# Lab notebook: a nanobody against glycine cleavage system H protein

A phenylalanine stands out at this site. It lies in a target loop, directly after two leucines, and offers a binder a large aromatic surface. The target is the glycine cleavage system H protein from Protostomia, which shuttles a lipoyl-bound intermediate between the enzymes of glycine breakdown. The binder is a nanobody. Structures and binding effects here are all model predictions, best read as reasonable guesses; nothing has been measured.

Target sequence: MLQFRVLSRLSSFYQTAPFTDISSTPTLLFVDVRYSNRHEWVKVERNICTVGLSEYASKQLGDVVYIELPQIDAKLHKDDEVGVVESVKAATELYSPVGGTVKHINTKVVDKPSLLNKSPQDDGWLFKLELSSPEEVDSLMTASEYKDFLDSDEC

Starting nanobody: QVQLQESGGGLVQAGGSLRLSCAASGTILYKRQVGWYRQAPGKERELVAGINSDDETLYADSVKSRFTISRDNAKNTVYLQMNSLKPEDTAVYYCAAAILSEGYKEYWGQGTQVTVSS

Backbone model:
């Protein structure tokens, strides 16, 4: 039995050795999550980057009551303020951890903001971008680095 | 520029062990998905093992329990420990890393020969 069931979503990931074929699409063996120091997460699937808030951020916010998301087709830059998340305790700005063009927003989380609390790492995603600068994803923390960040005084 | 270099291949008796190394320059391997692949003469290259930035691992069924992928972040190196080797493990072994910042480009090493004699 394979150790990584998520690999079923990446069914084209195993390829023959095309050493001289520079036109080949890269194969990803896993679905990785990256994190910003503002507790946004990022997943890249094909050319689409999904953005959300981490479980830690969701817990720190408490009960979320209102979410404002960027407009579809907006062109964002890394660290742009793009929306608002409000909880019973506070309001905070929503930033984009990477640059790109907004392709989708999660209307379900706008209609029912508590979804961000219930499923922050899955159904509580916020918006999707077509990346303009993929290298910005590489600069974000891995899950292991984020865990260390959460254990530090700087989180 | 990204370079990957395999080492540790050679000739070994059946039942023996080898440890392959994949050392990198121009990229930080612990931020990458890294795979070990092998290709025997006249056969297609096949995935042997993979590891990601969270130490999640995967293995081909033919090597499960005998091979272990690991990494040493301080040395920027990924390893393949191969135990209980069989003649059918004879192949050229390659490491590869996916790099997102260049349009999800894969970088490959030159390969290292592993020969398992009966």
């Amino acid at each position: 039995m394979l150790q990584f069931r998520v690999l079923s979503r990446l069914s084209s990931f195993y390829q023959t050795a095309p050493f001289t074929d520079i036109s080949s699409t890269p194969t990803l063996l896993f679905v990785d999550v990256r994190y910003s120091n503002r507790h946004e997460w990022v997943k890249v699937e094909r050319n689409i980057c999904t953005v959300g808030l981490s479980e830690y951020a969701s817990k720190q916010l408490g009960d979320v009551v209102y979410i404002e998301l960027p407009q579809i087709d907006a062109k964002l830059h890394k660290d742009d303020e793009v929306g608002v998340v409000e909880s019973v305790k506070a309001a905070t700005e929503l930033y984009s951890p990477v640059g790109g063009t907004v392709k989708h927003i999660n209307t379900k989380v706008v209609d029912k903001p508590s979804l961000l609390n219930k499923s922050p790492q899955d159904d509580g995603w916020l918006f999707k971008l077509e990346l303009s600068s993929p290298e910005e994803v590489d600069s974000l923390m891995t899950a292991s680095e984020y865990k260390d960040f959460l254990d530090s005084d700087e989180c | 520029q990204v370079q990957l270099q395999e080492s540790g291949g050679g000739l070994v008796q059946a039942g023996g062990s080898l440890r392959l190394s994949c050392a990198a320059s121009g990229t930080i391997l612990y931020k990458r998905q890294v795979g070990w692949y092998r290709q025997a003469p006249g056969k297609e290259r096949e995935l042997v093992a993979g590891i990601n930035s969270d130490d999640e691992t995967l293995y081909a069924d033919s090597v499960k329990s005998r091979f272990t992928i690991s990494r040493d972040n301080a040395k920027n190196t990924v390893y393949l420990q191969m135990n209980s080797l069989k003649p059918e493990d004879t192949a050229v072994y390659y490491c590869a890393a996916a790099i997102l910042s260049e349009g999800y480009k894969e970088y490959w090493g030159q390969g290292t020969q592993v020969t398992v004699s009966s």

Numbering runs sequentially along each chain. The phenylalanine is target F30, following L28 and L29. In the starting model, binder Q33 (CDR1), N52, E56 and L58 (CDR2) all pack against it. Around it lie target P26 and T27, the acidic D32, D138 and E145, and a small-residue stretch at A143 and S144. Each mutant below is built on the best design so far.

## N52D + E106Y

Following N52D + E106Y, this binder is predicted to bind the target more tightly. In CDR2, N52 packs on target F30, and D52 does the same. In CDR3, E106 packs on P26 and T27; Y106 keeps both contacts and its side chain adds a hydrogen bond to the backbone of T27. The pose also shifts: L100 now packs on V137 and Y104 hydrogen-bonds to D32, while Q33 loses its contacts with D32. A plausible reason is that tyrosine offers an aromatic face and a hydroxyl where glutamate brought a charge, though the edits are not separated. Both are carried forward.

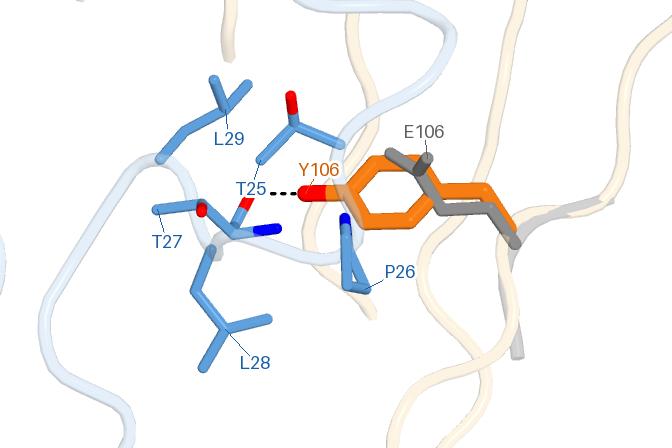
Close-up of E106Y, with the old side chain in gray, the new one in orange and the target's P26, T27 and L28 in blue. Dashes in these pictures mark polar contacts in a single prediction; the text goes by what most predictions agree on, which may be fewer bonds.

## D54Y + A98I

With D54Y + A98I, the binder appears to bind the target far less tightly, by prediction. D54, in CDR2, hydrogen-bonds through its side chain to the backbone of A143 and S144 and to the S144 side chain, and packs on A143. A98, in CDR3, only grazes L28. With the edits in place, the model finds no placement it trusts, so there are no new contacts to read. Both new side chains are much bulkier, so crowding is a fair guess, but either edit could be responsible. Neither is kept.

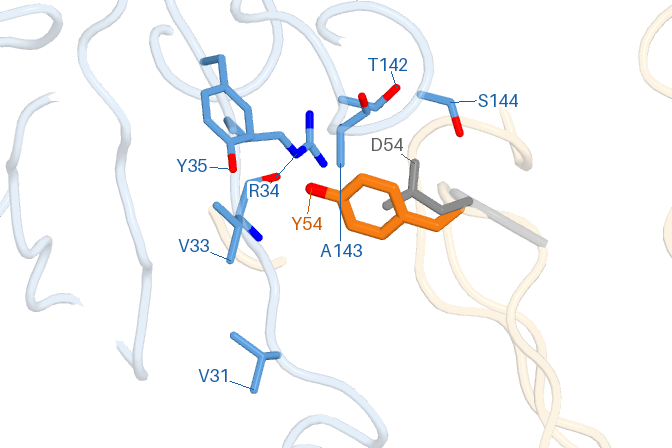
Close-up of D54Y near the target's T142, A143 and S144.

## D54Q + G103Y

The D54Q + G103Y variant — no gain, no loss, as far as the model can tell. D54's hydrogen bonds to A143 and S144 disappear. Q54 instead hydrogen-bonds to the backbone of V31 and packs on V33 and A143. In CDR3, G103 has no steady contact, whereas Y103 packs on P134. The pose shifts too. New contacts may simply offset lost ones, since glutamine is also polar and can hydrogen-bond. The best design so far stays as it was.

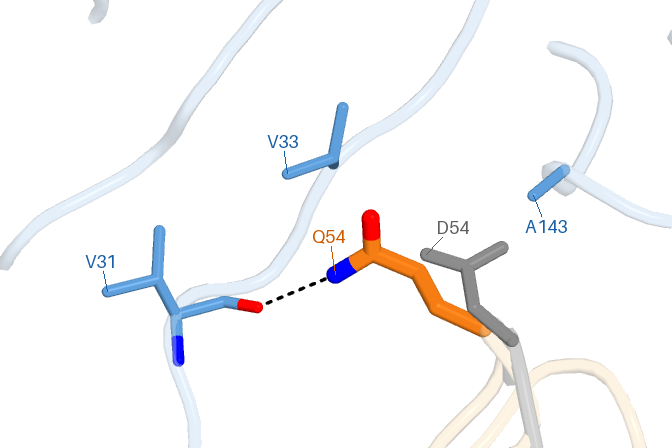
Close-up of D54Q beside the target's V31, V33 and A143.

## Q33P + S101G

Scoring of Q33P + S101G against the target places it far below the best design so far, a predicted loss. Q33, in CDR1, packs on L28 and F30 while its side chain hydrogen-bonds to the backbone of L29 and F30. S101, in CDR3, packs on E135. The mutant yields no dependable interface. Proline's side chain cannot hydrogen-bond, which may matter at position 33, but S101G remains a possible contributor. Both edits are dropped.

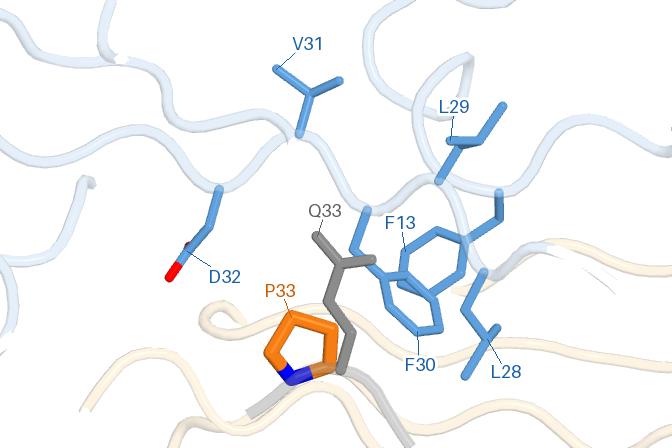
Close-up of Q33P near the target's L28, L29 and F30.

## Y30F + D52H

The complex formed by the target and the binder bearing Y30F + D52H is likely much looser than with the best design so far. Y30, in CDR1, makes only slight contact with E145, and D52 packs on F30. After the edits, the model cannot settle the binder on the site. Y30F removes a hydroxyl; D52H replaces an acid with a larger ring. The modest contacts beforehand do not explain so large a predicted loss, and the two edits cannot be told apart. Neither goes forward.

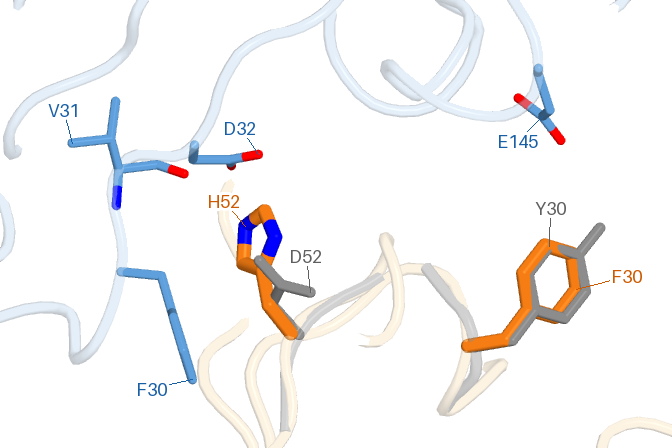
Close-up of Y30F and D52H, with the target's F30 and E145 among the residues drawn.

## R32F + Q33P

Following R32F + Q33P, this binder is predicted to bind the target far less tightly. R32, in CDR1, forms a salt bridge with D138. Its neighbor Q33 packs on L28 and F30 and hydrogen-bonds to the backbone of L29 and F30. No reliable pose replaces these contacts. Phenylalanine has no charge to offer D138, and proline cannot restore glutamine's side-chain hydrogen bonds, so either change could plausibly hurt. The best design so far is unchanged.

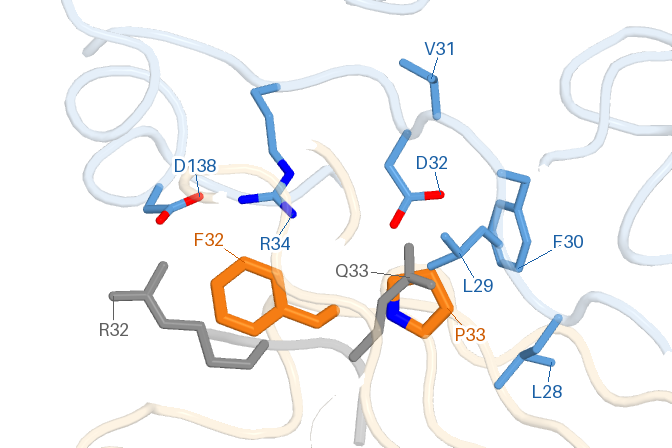
Close-up of R32F and Q33P, with the target's L29, F30 and D138 among the residues drawn.

## L100G + S101M

With L100G + S101M, the binder appears to bind the target far less tightly in the model. L100, in CDR3, packs on V44, P134 and V137, a mostly greasy patch, and S101 beside it packs on E135. The mutant's interface cannot be read with any confidence. Glycine has no side chain to cover that patch, which is a reasonable explanation, although methionine at 101 changes the same loop. Both edits are discarded.

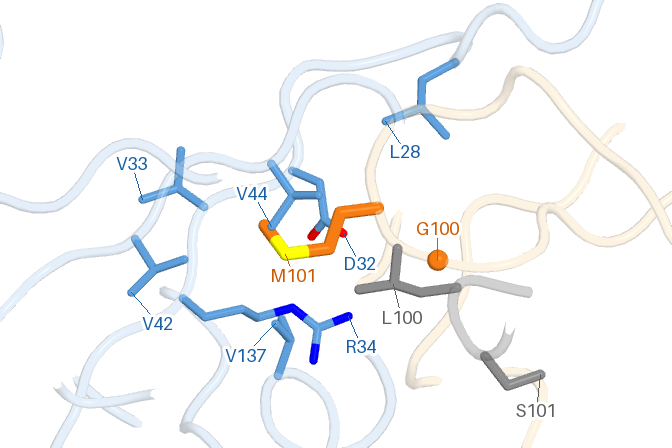
Close-up of L100G and S101M near the target's V44 and V137.

## R32L + Y104I

The R32L + Y104I variant — drop; it is predicted to bind the target far worse. R32 holds its salt bridge with D138. Y104, in CDR3, packs on L28, D32, V44 and R46 and hydrogen-bonds to D32. The model offers no trustworthy replacement for either set of contacts. Leucine cannot pair with an acid, and isoleucine lacks tyrosine's ring and hydroxyl, so both edits probably remove something useful. How the loss divides between them is unknown.

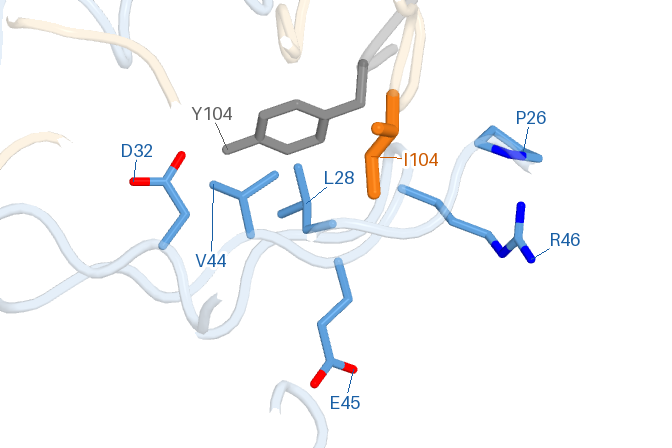
Close-up of Y104I near the target's L28, D32, V44 and R46.

## D52Y + Y106F

Scoring of D52Y + Y106F against the target places it far below the best design so far, again by prediction. D52 packs on F30. Y106 packs on P26 and T27 and hydrogen-bonds to the backbone of T27. The predicted binding arrangement becomes too uncertain to interpret. Y106F is a small edit that removes only the hydroxyl, and with it that hydrogen bond; D52Y swaps a compact acid for a bulky ring. The larger change is the likelier culprit, but this is not isolated. Neither edit is retained.

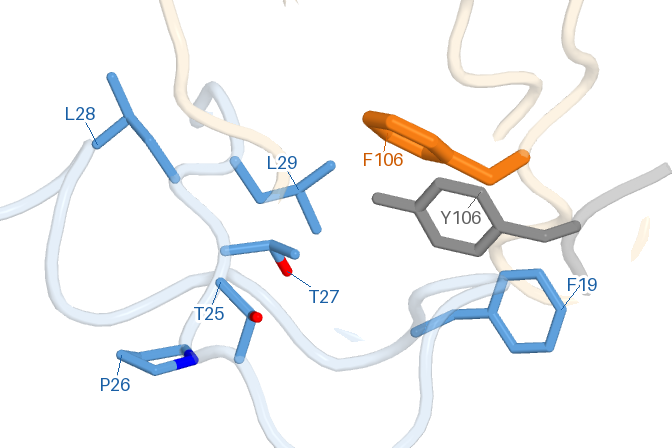
Close-up of Y106F near the target's P26 and T27.

## Y104I + Y106D

The complex formed by the target and the binder bearing Y104I + Y106D is likely much looser than with the best design so far. Y104 again gives up its packing on L28, D32, V44 and R46 and its hydrogen bond to D32. Y106 gives up its packing on P26 and T27 and its hydrogen bond to T27's backbone. Nothing dependable takes their place. Losing two aromatic side chains from one loop is a plausible cause, with the shares unresolved. The earlier design still stands.

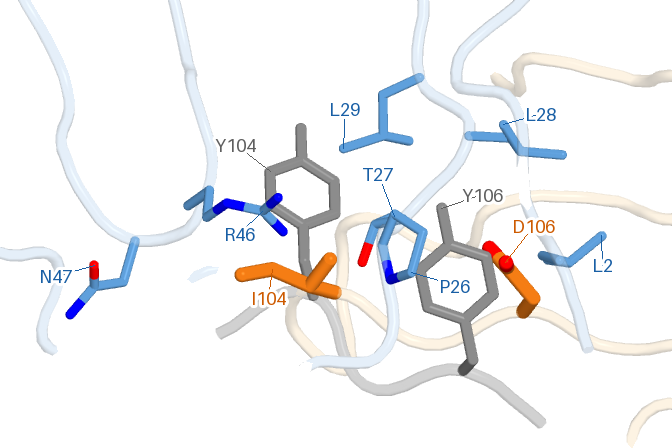
Close-up of Y104I and Y106D, with the target's P26, T27, L28 and R46 among the residues drawn.

## S101K + K105I

Following S101K + K105I, this binder is predicted to bind the target more tightly. S101 packs on E135; K101 loses that and only brushes P134. At position 105, also in CDR3, neither lysine nor isoleucine makes a steady contact. The pose shifts, but the listed contacts do not explain the gain. Together the edits move a positive charge from 105 to 101 without changing the total, and nothing shows which one matters. Both are carried forward.

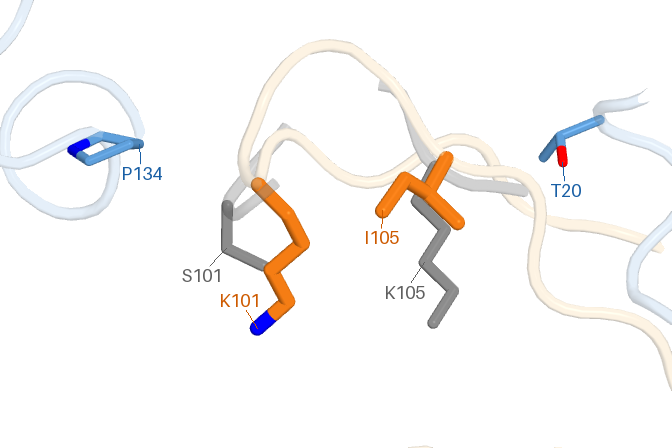
Close-up of S101K and K105I near the target's P134.

## Y30R + Q33P

With Y30R + Q33P, the binder appears to bind the target far less tightly, by prediction. In the current best, Y30 hydrogen-bonds to E145, while Q33 packs on L28 and F30 and hydrogen-bonds to the backbone of L29 and F30. The mutant has no pose firm enough to analyze. Arginine's positive charge should suit acidic E145 on paper, so losing glutamine's polar side chain at 33 looks the likelier problem, though Y30R is not cleared. Both edits are set aside.

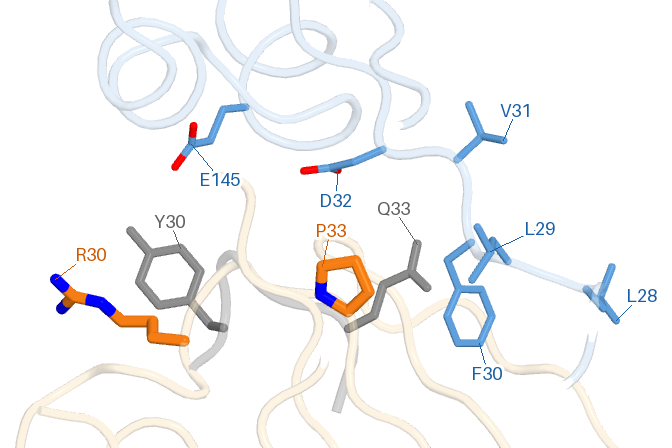
Close-up of Y30R and Q33P, with the target's L29, F30 and E145 among the residues drawn.

## D54G + Y106T

The D54G + Y106T variant — no gain, no loss in the prediction. D54 packs on A143 and hydrogen-bonds to the backbone of S144; G54 merely grazes S144. Y106's packing on P26 and T27 and its hydrogen bond to T27 vanish, and T106 has no steady contact. The pose shifts, yet the visible losses carry no clear predicted cost. That weakens any claim that Y106's contacts are essential, and suggests position 54 is forgiving. The best design so far keeps D54 and Y106.

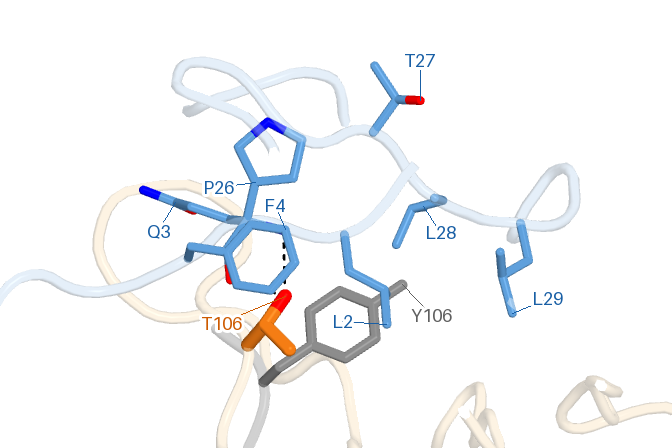
Close-up of Y106T near the target's P26 and T27.

## K31R + G50L

Scoring of K31R + G50L against the target places it level with the best design so far, as predicted. K31, in CDR1, uses its own backbone to hydrogen-bond to R34. R31 keeps that and adds much more: side-chain hydrogen bonds to the backbone of D138 and L140, packing on T142 and a salt bridge with E145, despite sitting near the like-charged R34. In CDR2, G50 hardly meets L29 and F30, while L50 packs on both. S53 gains a backbone hydrogen bond to S144, and Y30 loses its bond to E145. Why so many added contacts bring no predicted gain is unclear. Neither edit is adopted here.

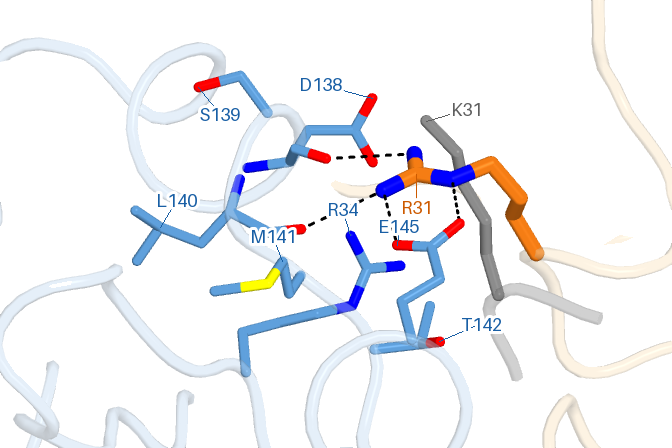
Close-up of K31R, paired with G50L, near the target's R34, D138, L140, T142 and E145.

## K31R + D55G

The complex formed by the target and the binder bearing K31R + D55G is likely tighter than with the best design so far. R31 makes the same contacts as in the previous mutant: its backbone bond to R34, side-chain bonds to the backbone of D138 and L140, packing on T142 and the salt bridge with E145. In CDR2, neither D55 nor G55 touches the target steadily. Y104 gains packing on D32, and Y30 again loses its bond to E145. Arginine's charge suits E145, but K31R did not bring a gain alongside G50L, so the credit stays shared. Both edits are carried forward.

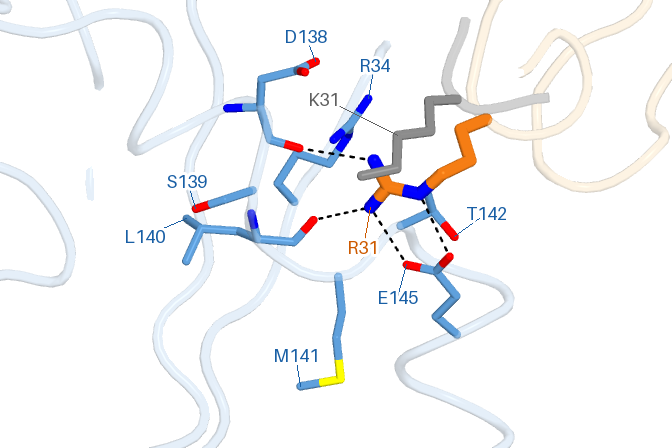
Close-up of K31R, paired with D55G, near the target's R34, D138, L140, T142 and E145.

## The best design overall

The overall best is this last mutant, carrying K31R, N52D, D55G, S101K, K105I and E106Y. It is predicted to bind far better than the starting nanobody, with moderate confidence in the modelled interface.

Best design: QVQLQESGGGLVQAGGSLRLSCAASGTILYRRQVGWYRQAPGKERELVAGIDSDGETLYADSVKSRFTISRDNAKNTVYLQMNSLKPEDTAVYYCAAAILKEGYIYYWGQGTQVTVSS

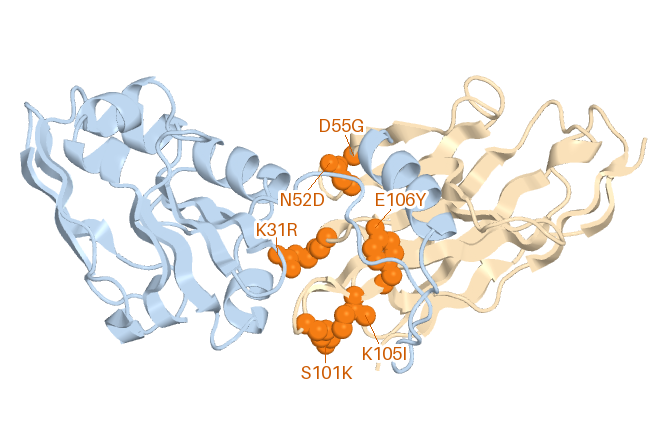
The whole complex, with the target in pale blue, the binder in pale orange and the side chains that differ from the start shown as orange spheres.

## What this target wants from a binder

The predictions favor a polar side chain at binder position 33 that can pack on target L28 and F30 while hydrogen-bonding to the backbone of L29 and F30. Glutamine does this; proline is best avoided, having appeared in three heavy predicted losses, though always with a partner edit.

At 104, they favor tyrosine, which packs on L28, D32 and V44 and hydrogen-bonds to D32. Isoleucine fared far worse in two pairings. At 100, a greasy leucine suits V44, P134 and V137; glycine is a poor bet. At 32, arginine's positive charge answers D138, and uncharged phenylalanine and leucine both appeared in heavy losses. Each of these lessons still rests on paired edits.

At 52, a compact aspartate against F30 looks safer than histidine or tyrosine. At 31, arginine can reach E145, but its benefit may depend on the rest of the design. L47 and L58 also supply greasy contact with L29 or F30, though neither was varied.

Other positions call for less certainty. Position 54 tolerates glutamine or glycine, while tyrosine is doubtful. Tyrosine at 106 makes sensible contacts with P26 and T27, yet threonine held level in one pairing. The lysine at 101 and isoleucine at 105 are worth keeping together, because their predicted gain has no visible explanation in the contacts. More contacts, as K31R + G50L shows, do not guarantee a better prediction.